Shaping a minibinder against a DUF6314 domain

An arginine stands out on this face of the DUF6314 domain-containing protein from Paracoccaceae: a long, charged side chain borne on a strand, with aromatic rings and aliphatic residues for neighbours. A minibinder of 64 residues is modelled against this surface, meeting it mainly through its third strand, its second helix and its C-terminal tail.

Target sequence: MTRAITDFEGSWQISRSIDDRFGGQKAAFEGTATLIPCQDGSWKWEESGYLTLGEDAPIKATRIYYWRPAPPQIEVFFEDGRPFHSFDPSGADTAAHWCDPDDYRAQYEFKDWPQWQAIWRVKGPLKDYEMISRYTRA

Starting binder: QLDEAVIEVERPDPARGIVRIRLPDSMYLEVDTSGAKNEEERRAKVRRGIPIARIAVRLLPRPR

Predicted structure:
Amino acid sequence: MTRAITDFEGSWQISRSIDDRFGGQKAAFEGTATLIPCQDGSWKWEESGYLTLGEDAPIKATRIYYWRPAPPQIEVFFEDGRPFHSFDPSGADTAAHWCDPDDYRAQYEFKDWPQWQAIWRVKGPLKDYEMISRYTRA
Amino acid sequence: QLDEAVIEVERPDPARGIVRIRLPDSMYLEVDTSGAKNEEERRAKVRRGIPIARIAVRLLPRPR
Repeated sequence: MTRAITDFEGSWQISRSIDDRFGGQKAAFEGTATLIPCQDGSWKWEESGYLTLGEDAPIKATRIYYWRPAPPQIEVFFEDGRPFHSFDPSGADTAAHWCDPDDYRAQYEFKDWPQWQAIWRVKGPLKDYEMISRYTRA
Repeated sequence: QLDEAVIEVERPDPARGIVRIRLPDSMYLEVDTSGAKNEEERRAKVRRGIPIARIAVRLLPRPR
């Protein structure tokens, strides 16, 4: 199955779990994301939902990325335009890597499309966590 | 080290006691202060969100 950035358009539910091994705690995020095209050829990925650290009351959190098509990949940028990573959306799975200077490794899984997930493993002198984000159509 | 970052506090809905802590990389945490009896108690609720914000910044992808 071939997928492109247009297949991600619309609304997604997010269930995200974080195992913070450096801090010795777990976190969760539950919310939604939208991917909507912009006039300049980029696509705005906007997440909105609730972050819970340990057993604390949830705090509302939002985050924005911009995606750009760069076949055969999608390029992902932070909201301020700095580059993040790229991934190939078209297969059953793909890996991505970003280092600046902490090491970010992702495994994207698309086998159950339109359900998909990304597993991030992050390591640095003051970071050691795993983050699993699961996406379903909203 | 969150004390070294610019923290911007907004009140998008004062009647409902919602306070936004604006963090680097366009991240927001909203704190519900609706139970506060006065300004001092409201500020205390916001300050208790700062350790949460510090952890959240560390747990989200960001440059540097």

The structures are computed rather than measured, as is every verdict on whether binding rises, falls or holds. Each round mutates the template, the best binder so far, which at first is the starting sequence.

1. The first round is E30K/I55S. Binder E30 pairs its backbone with target K60, while binder I55, on the helix, rests against target Q25 and L53. Our model suggests that the pair has little effect on recognition of the target, and the template stands. K30 keeps the backbone hydrogen bond, and S55 only grazes its former partners. The charge reversal is probably tolerated because strand pairing uses main-chain atoms.

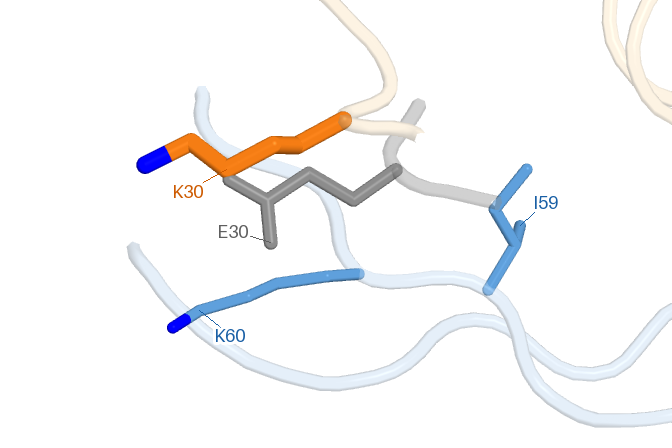
E30K beside target I59 and K60, with the old side chain gray, the new one orange and the target's residues blue. Dashes in these pictures mark polar contacts in a single prediction; the discussion ignores those that don't recur across predictions.

2. In Q1M/P61A, binder Q1 has no lasting contact, whereas tail residue P61 lies against target F78, F84 and Y104 and hydrogen-bonds through its backbone to target R63. If we introduce these mutations, we predict steady binding, so neither is kept. M1 stays free and A61 makes only glancing contact. Binder D25 and R62 take over from binder P63 at target F78, a rearrangement that may offset the loss of the proline.

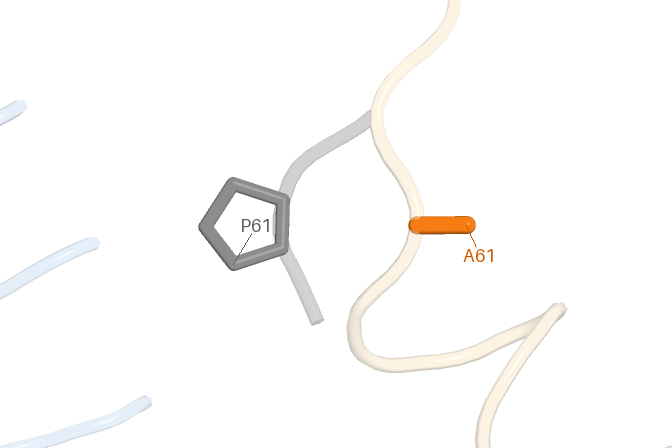
P61A, with the old binder laid onto the new pose and no target residue near enough to draw.

3. M27T/E30D alters the binder's third strand, where M27 brushes target T62 and E30 pairs with target K60. It is expected to leave binding about as it is, and the template is unchanged. T27 remains at the margin of the interface and D30 preserves the pairing, again suggesting that the backbone matters more than the side chain at position 30.

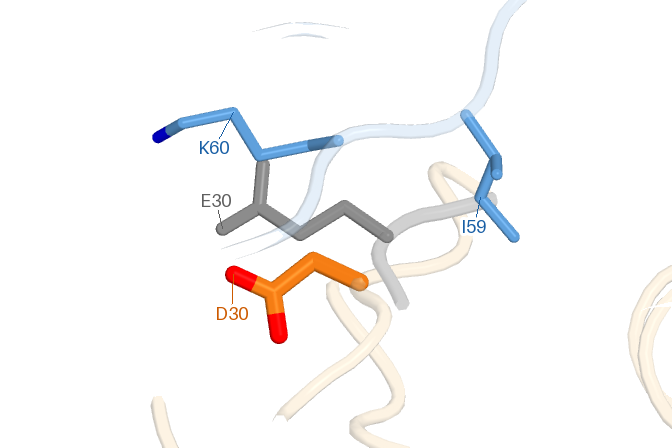
E30D with target I59 and K60.

4. L29G/E30Y replaces binder L29, which sits against target I59 and A61, along with its neighbour opposite target K60. If the binder is given both, it is predicted to bind the target worse, and they are set aside. The variant cannot be placed reliably, so its contacts are unknown. Glycine removes a hydrophobic side chain and tends to destabilize strands, which makes L29G a plausible cause.

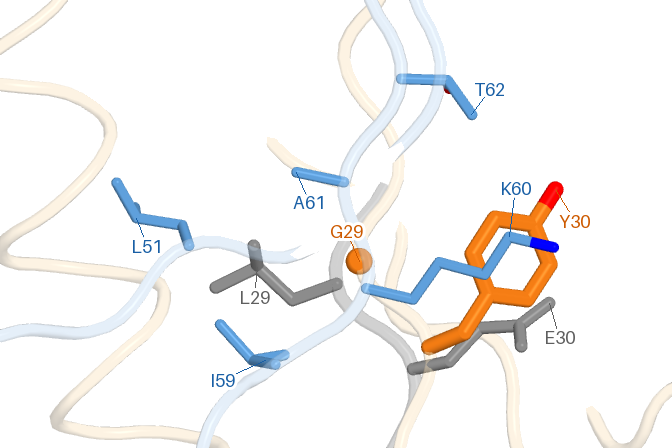
L29G/E30Y with target L51, I59, K60, A61 and T62.

5. E30Y/L59R combines the same tyrosine with a change at helix residue L59, which touches target I18, D20 and Y129. Our model suggests that recognition is essentially unaffected, and the template stays. Y30 keeps the strand pairing and reaches target T62, while R59 retains only target Y129. The pose shifts, and a new salt bridge from binder D25 to target R63 may compensate. Tolerance of Y30 here points to glycine as the trouble in round 4.

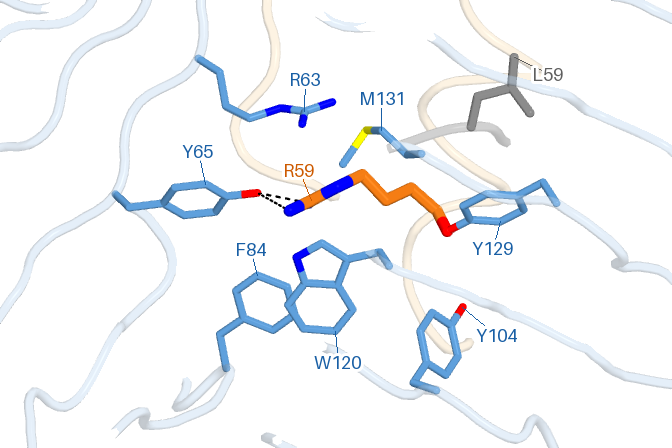
L59R among target residues including R63, Y104, Y129 and M131.

6. R62Q/R64M changes the binder's tail, where R62 skims target F78, W98, Y104 and K127, and R64 skims target D100 and P101. If we introduce the pair, computed binding holds steady, and it is not adopted. Q62 remains loosely engaged, while M64 meets target P101 and forms a backbone hydrogen bond with target D100. Contacts at a mobile chain end may be worth little.

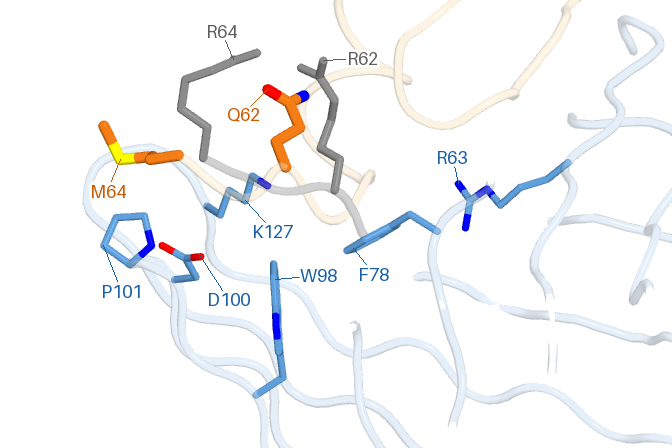
R62Q/R64M near target F78, W98, D100, P101 and K127.

7. L29E/R58Y replaces the binder leucine lying on target I59 and A61 and the binder arginine that forms a salt bridge with target D20. It is expected to weaken binding and is dropped. No dependable pose emerges. Putting a carboxylate against a nonpolar patch could be costly, as could losing the salt bridge, and this round cannot separate the two.

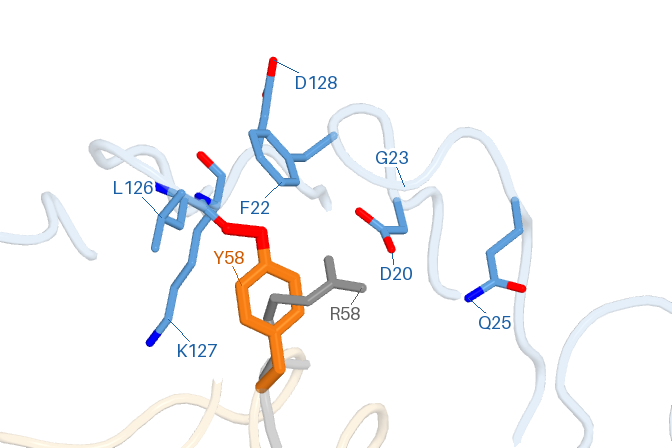
R58Y near target D20, F22, Q25, L126 and K127.

8. In L29F/K45P, binder L29 contacts target I59 and A61, while helix residue K45 has no persistent partner. If the binder is given these mutations, it is predicted to bind far better, and the variant becomes the template. F29 keeps both contacts and extends to target L51, and binder E30 gains a salt bridge with target K60. The larger ring probably fills the hydrophobic patch more completely. P45 remains away from the target, although an indirect effect on the helix cannot be excluded.

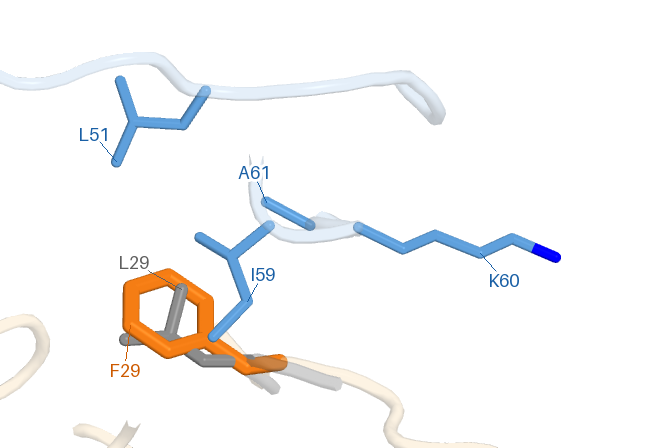
L29F with target L51, I59, K60 and A61.

9. S26R/M27Y acts where the binder's third strand begins. In the template, S26 hydrogen-bonds to the backbone of target I64 and E79, and M27 leans on target R63. Our model suggests that the pair greatly hinders recognition, so it is rejected. R26 forms a salt bridge with target E79 and Y27 still meets target R63, but backbone pairing is lost between binder position 26 and target I64, and between binder Y28 and target T62. The added bulk seems to pry the strands apart.

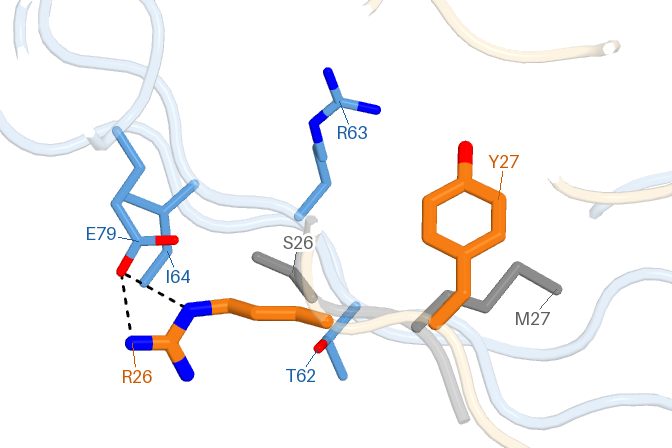
S26R/M27Y with target T62, R63, I64 and E79, the old binder laid onto the new pose.

10. F29W/A56L enlarges binder F29, which covers target L51, I59 and A61, and helix residue A56, which just reaches target L51. If we introduce both, we predict much looser binding, and the template is retained. L56 contacts target L51, L53 and I59, but W29 keeps only target I59, and binder S26 loses its backbone pairing. The two larger side chains may be competing for the same space.

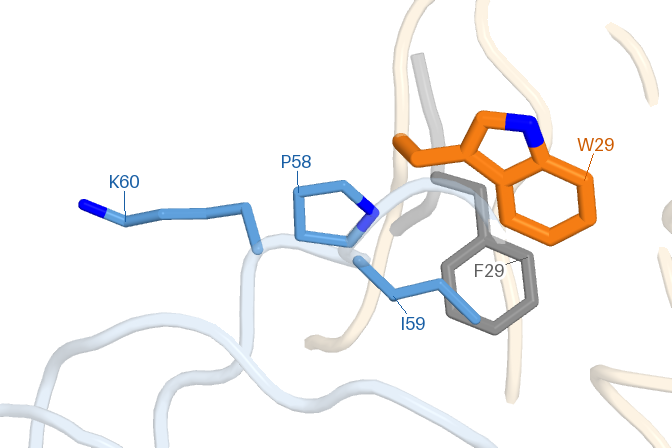
F29W with target P58, I59 and K60, the old binder laid onto the new pose.

11. In R22D/D25L, binder R22 lightly touches target E79, while binder D25 forms a salt bridge with target R82 and lies close to target D80. The pair is expected to weaken binding severely and is discarded. With no trustworthy pose, the reason is conjecture: L25 cannot make the salt bridge, and D22 may be repelled by target E79.

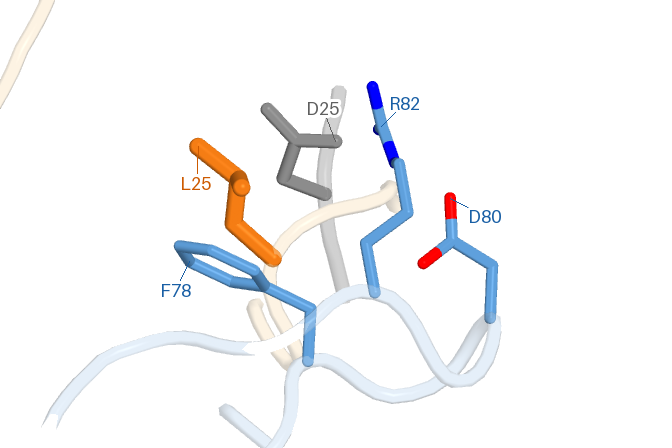
D25L with target F78, D80 and R82, the variant laid onto the earlier design's pose.

12. P51R/I55T changes the binder helix, where P51 has no stable contact and I55 rests on target L53. If the binder is given this pair, it is predicted to bind better, and both mutations enter the template. R51 forms a salt bridge with target D56, T55 keeps target L53, and binder R48 now hydrogen-bonds to the backbone of target A57 and P58. The new charge pair, perhaps with a more regular helix once this proline is gone, is a likely explanation, though neither mutation is tested alone.

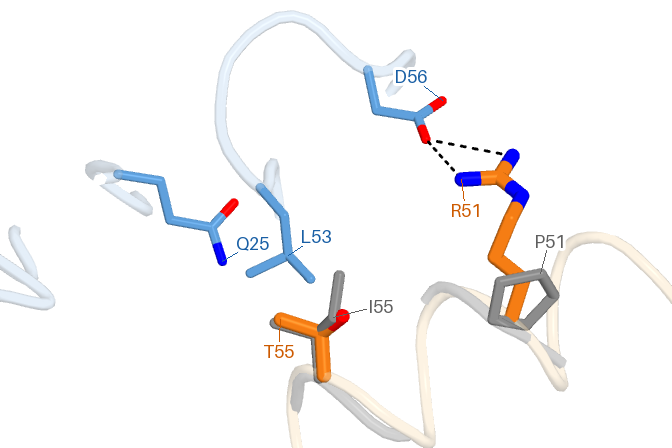
P51R/I55T with target Q25, L53 and D56.

13. S26Y/F29W replaces the binder serine bonded to target I64 and E79 and the phenylalanine on target L51, I59 and A61. Our model suggests that recognition suffers greatly, and the template stands. Y26 lies against target E79 but gives up the pairing with target I64, W29 again holds only target I59, and binder Y28 loses its backbone bond to target T62. The echoes of rounds 9 and 10 suggest that both positions have a size limit.

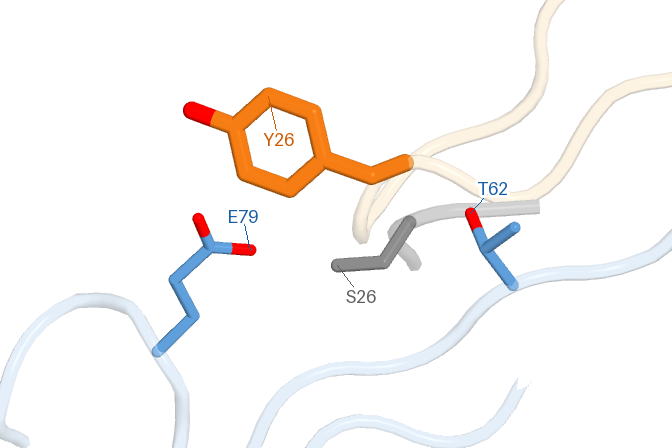
S26Y with target T62 and E79, the old binder laid onto the new pose.

14. L60F/P61T sits where the binder helix meets the tail. L60 hydrogen-bonds through its backbone to target Y104 and K127, and P61 nestles among target F78, F84, W98 and Y104. If we introduce the pair, we predict tighter binding, and it is carried forward as the template. F60 settles against target I18, L51 and Y129, its backbone bonded to target R63, while the T61 backbone bonds to target K127. Burial of the new ring plausibly outweighs the lost proline contacts, though threonine may help the chain adjust.

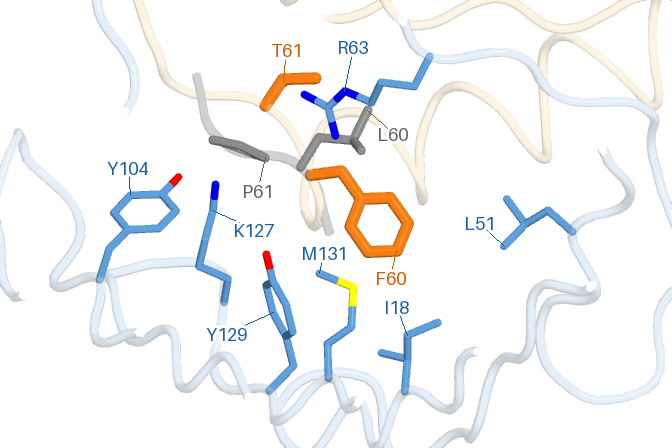
L60F/P61T among target I18, L51, R63, Y104, K127 and Y129.

15. In M27I/E30D, binder M27 lies along target R63, and binder E30 holds target K60 by both backbone pairing and a salt bridge. The mutations are expected to leave binding much as it is and are not kept. I27 preserves its contact, while D30 keeps the pairing without the salt bridge. That bridge may be minor, or a new one from binder R64 to target D80 may replace it.

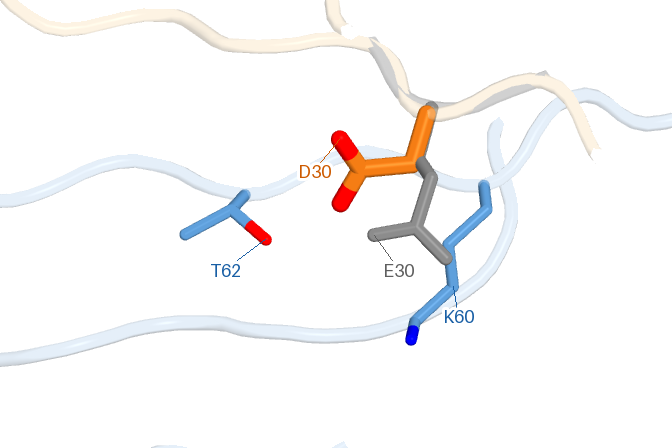
E30D with target K60 and T62.

16. E30D/P63V shortens the same acid opposite target K60 and replaces binder P63, which touches target P101. If the binder is given both, it is predicted to bind about as before, so the template stays. D30 again loses the salt bridge and V63 finds no lasting partner, implying that neither side-chain contact contributes much.

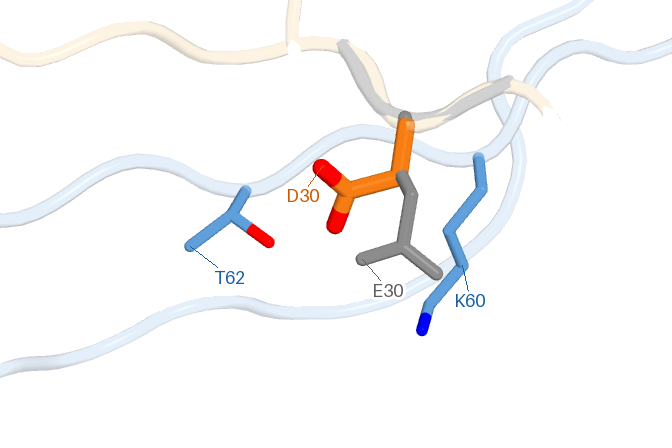
E30D beside target K60 and T62.

17. E10Q/P63V combines a change at binder E10, which has no regular target contact, with removal of the proline on target P101. Our model suggests no appreciable effect on recognition, and the pair is left out. Neither Q10 nor V63 engages the target, consistent with both positions being peripheral.

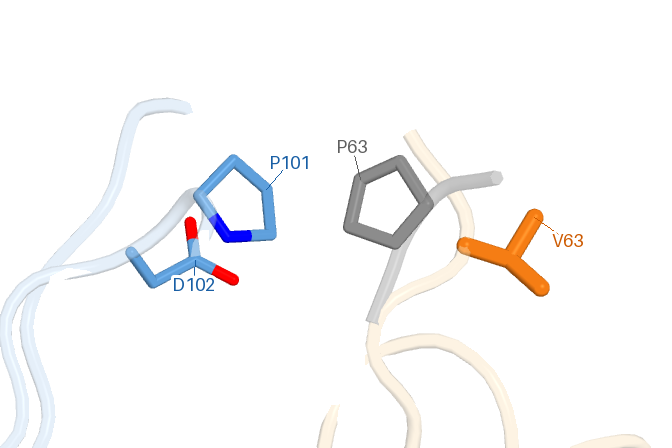
P63V near target P101 and D102.

18. E30I/F60E replaces the binder glutamate paired with target K60 and the ring lying on target I18, L51 and Y129. If we introduce these mutations, we predict looser binding, and the template is retained. I30 preserves the strand pairing, but E60 makes only a backbone hydrogen bond to target Y129, and binder R58 loses its salt bridge with target D20. Since position 30 has accepted varied side chains, putting a charge in place of the ring is the likelier cause.

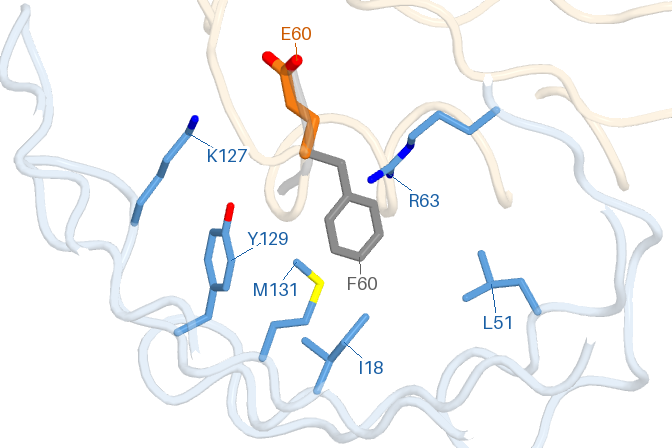
F60E among target I18, L51, R63, K127, Y129 and M131.

The best design is the template made in round 14. It carries L29F/K45P/P51R/I55T/L60F/P61T and is predicted to bind far better than the starting binder, with a confidently modelled interface.

Final binder: QLDEAVIEVERPDPARGIVRIRLPDSMYFEVDTSGAKNEEERRAPVRRGIRIARTAVRLFTRPR

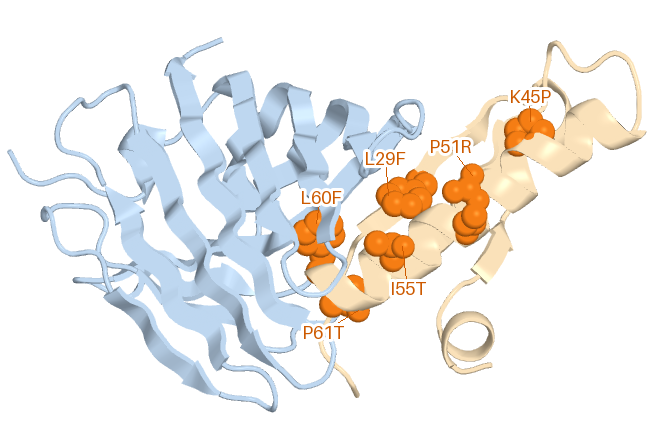
The whole final complex, with the target pale blue, the binder pale orange and the side chains that differ from the start as orange spheres.

The predictions favor a binder that pairs a strand with this target and covers the hydrophobic surface beside it. Binder positions 26, 28 and 30 supply backbone hydrogen bonds to target I64, T62 and K60. Phenylalanine is preferred at binder position 29, over target L51, I59 and A61, and at binder position 60, against target I18, L51 and Y129. Around this core, the favored design matches charges: binder D25 with target R82, binder R51 with target D56, and binder R58 with target D20. The side chain at binder position 30 and those at the end of the tail appear fairly free to vary.

Because mutations came in pairs, the cautions are inferences. The predictions favor keeping a small serine at binder position 26, avoiding glycine, glutamate and tryptophan at 29, keeping an acid out of 60, and not removing the D25 charge while reversing that of R22. Above all, they favor side chains that fill the nonpolar patches without pushing the paired strands apart.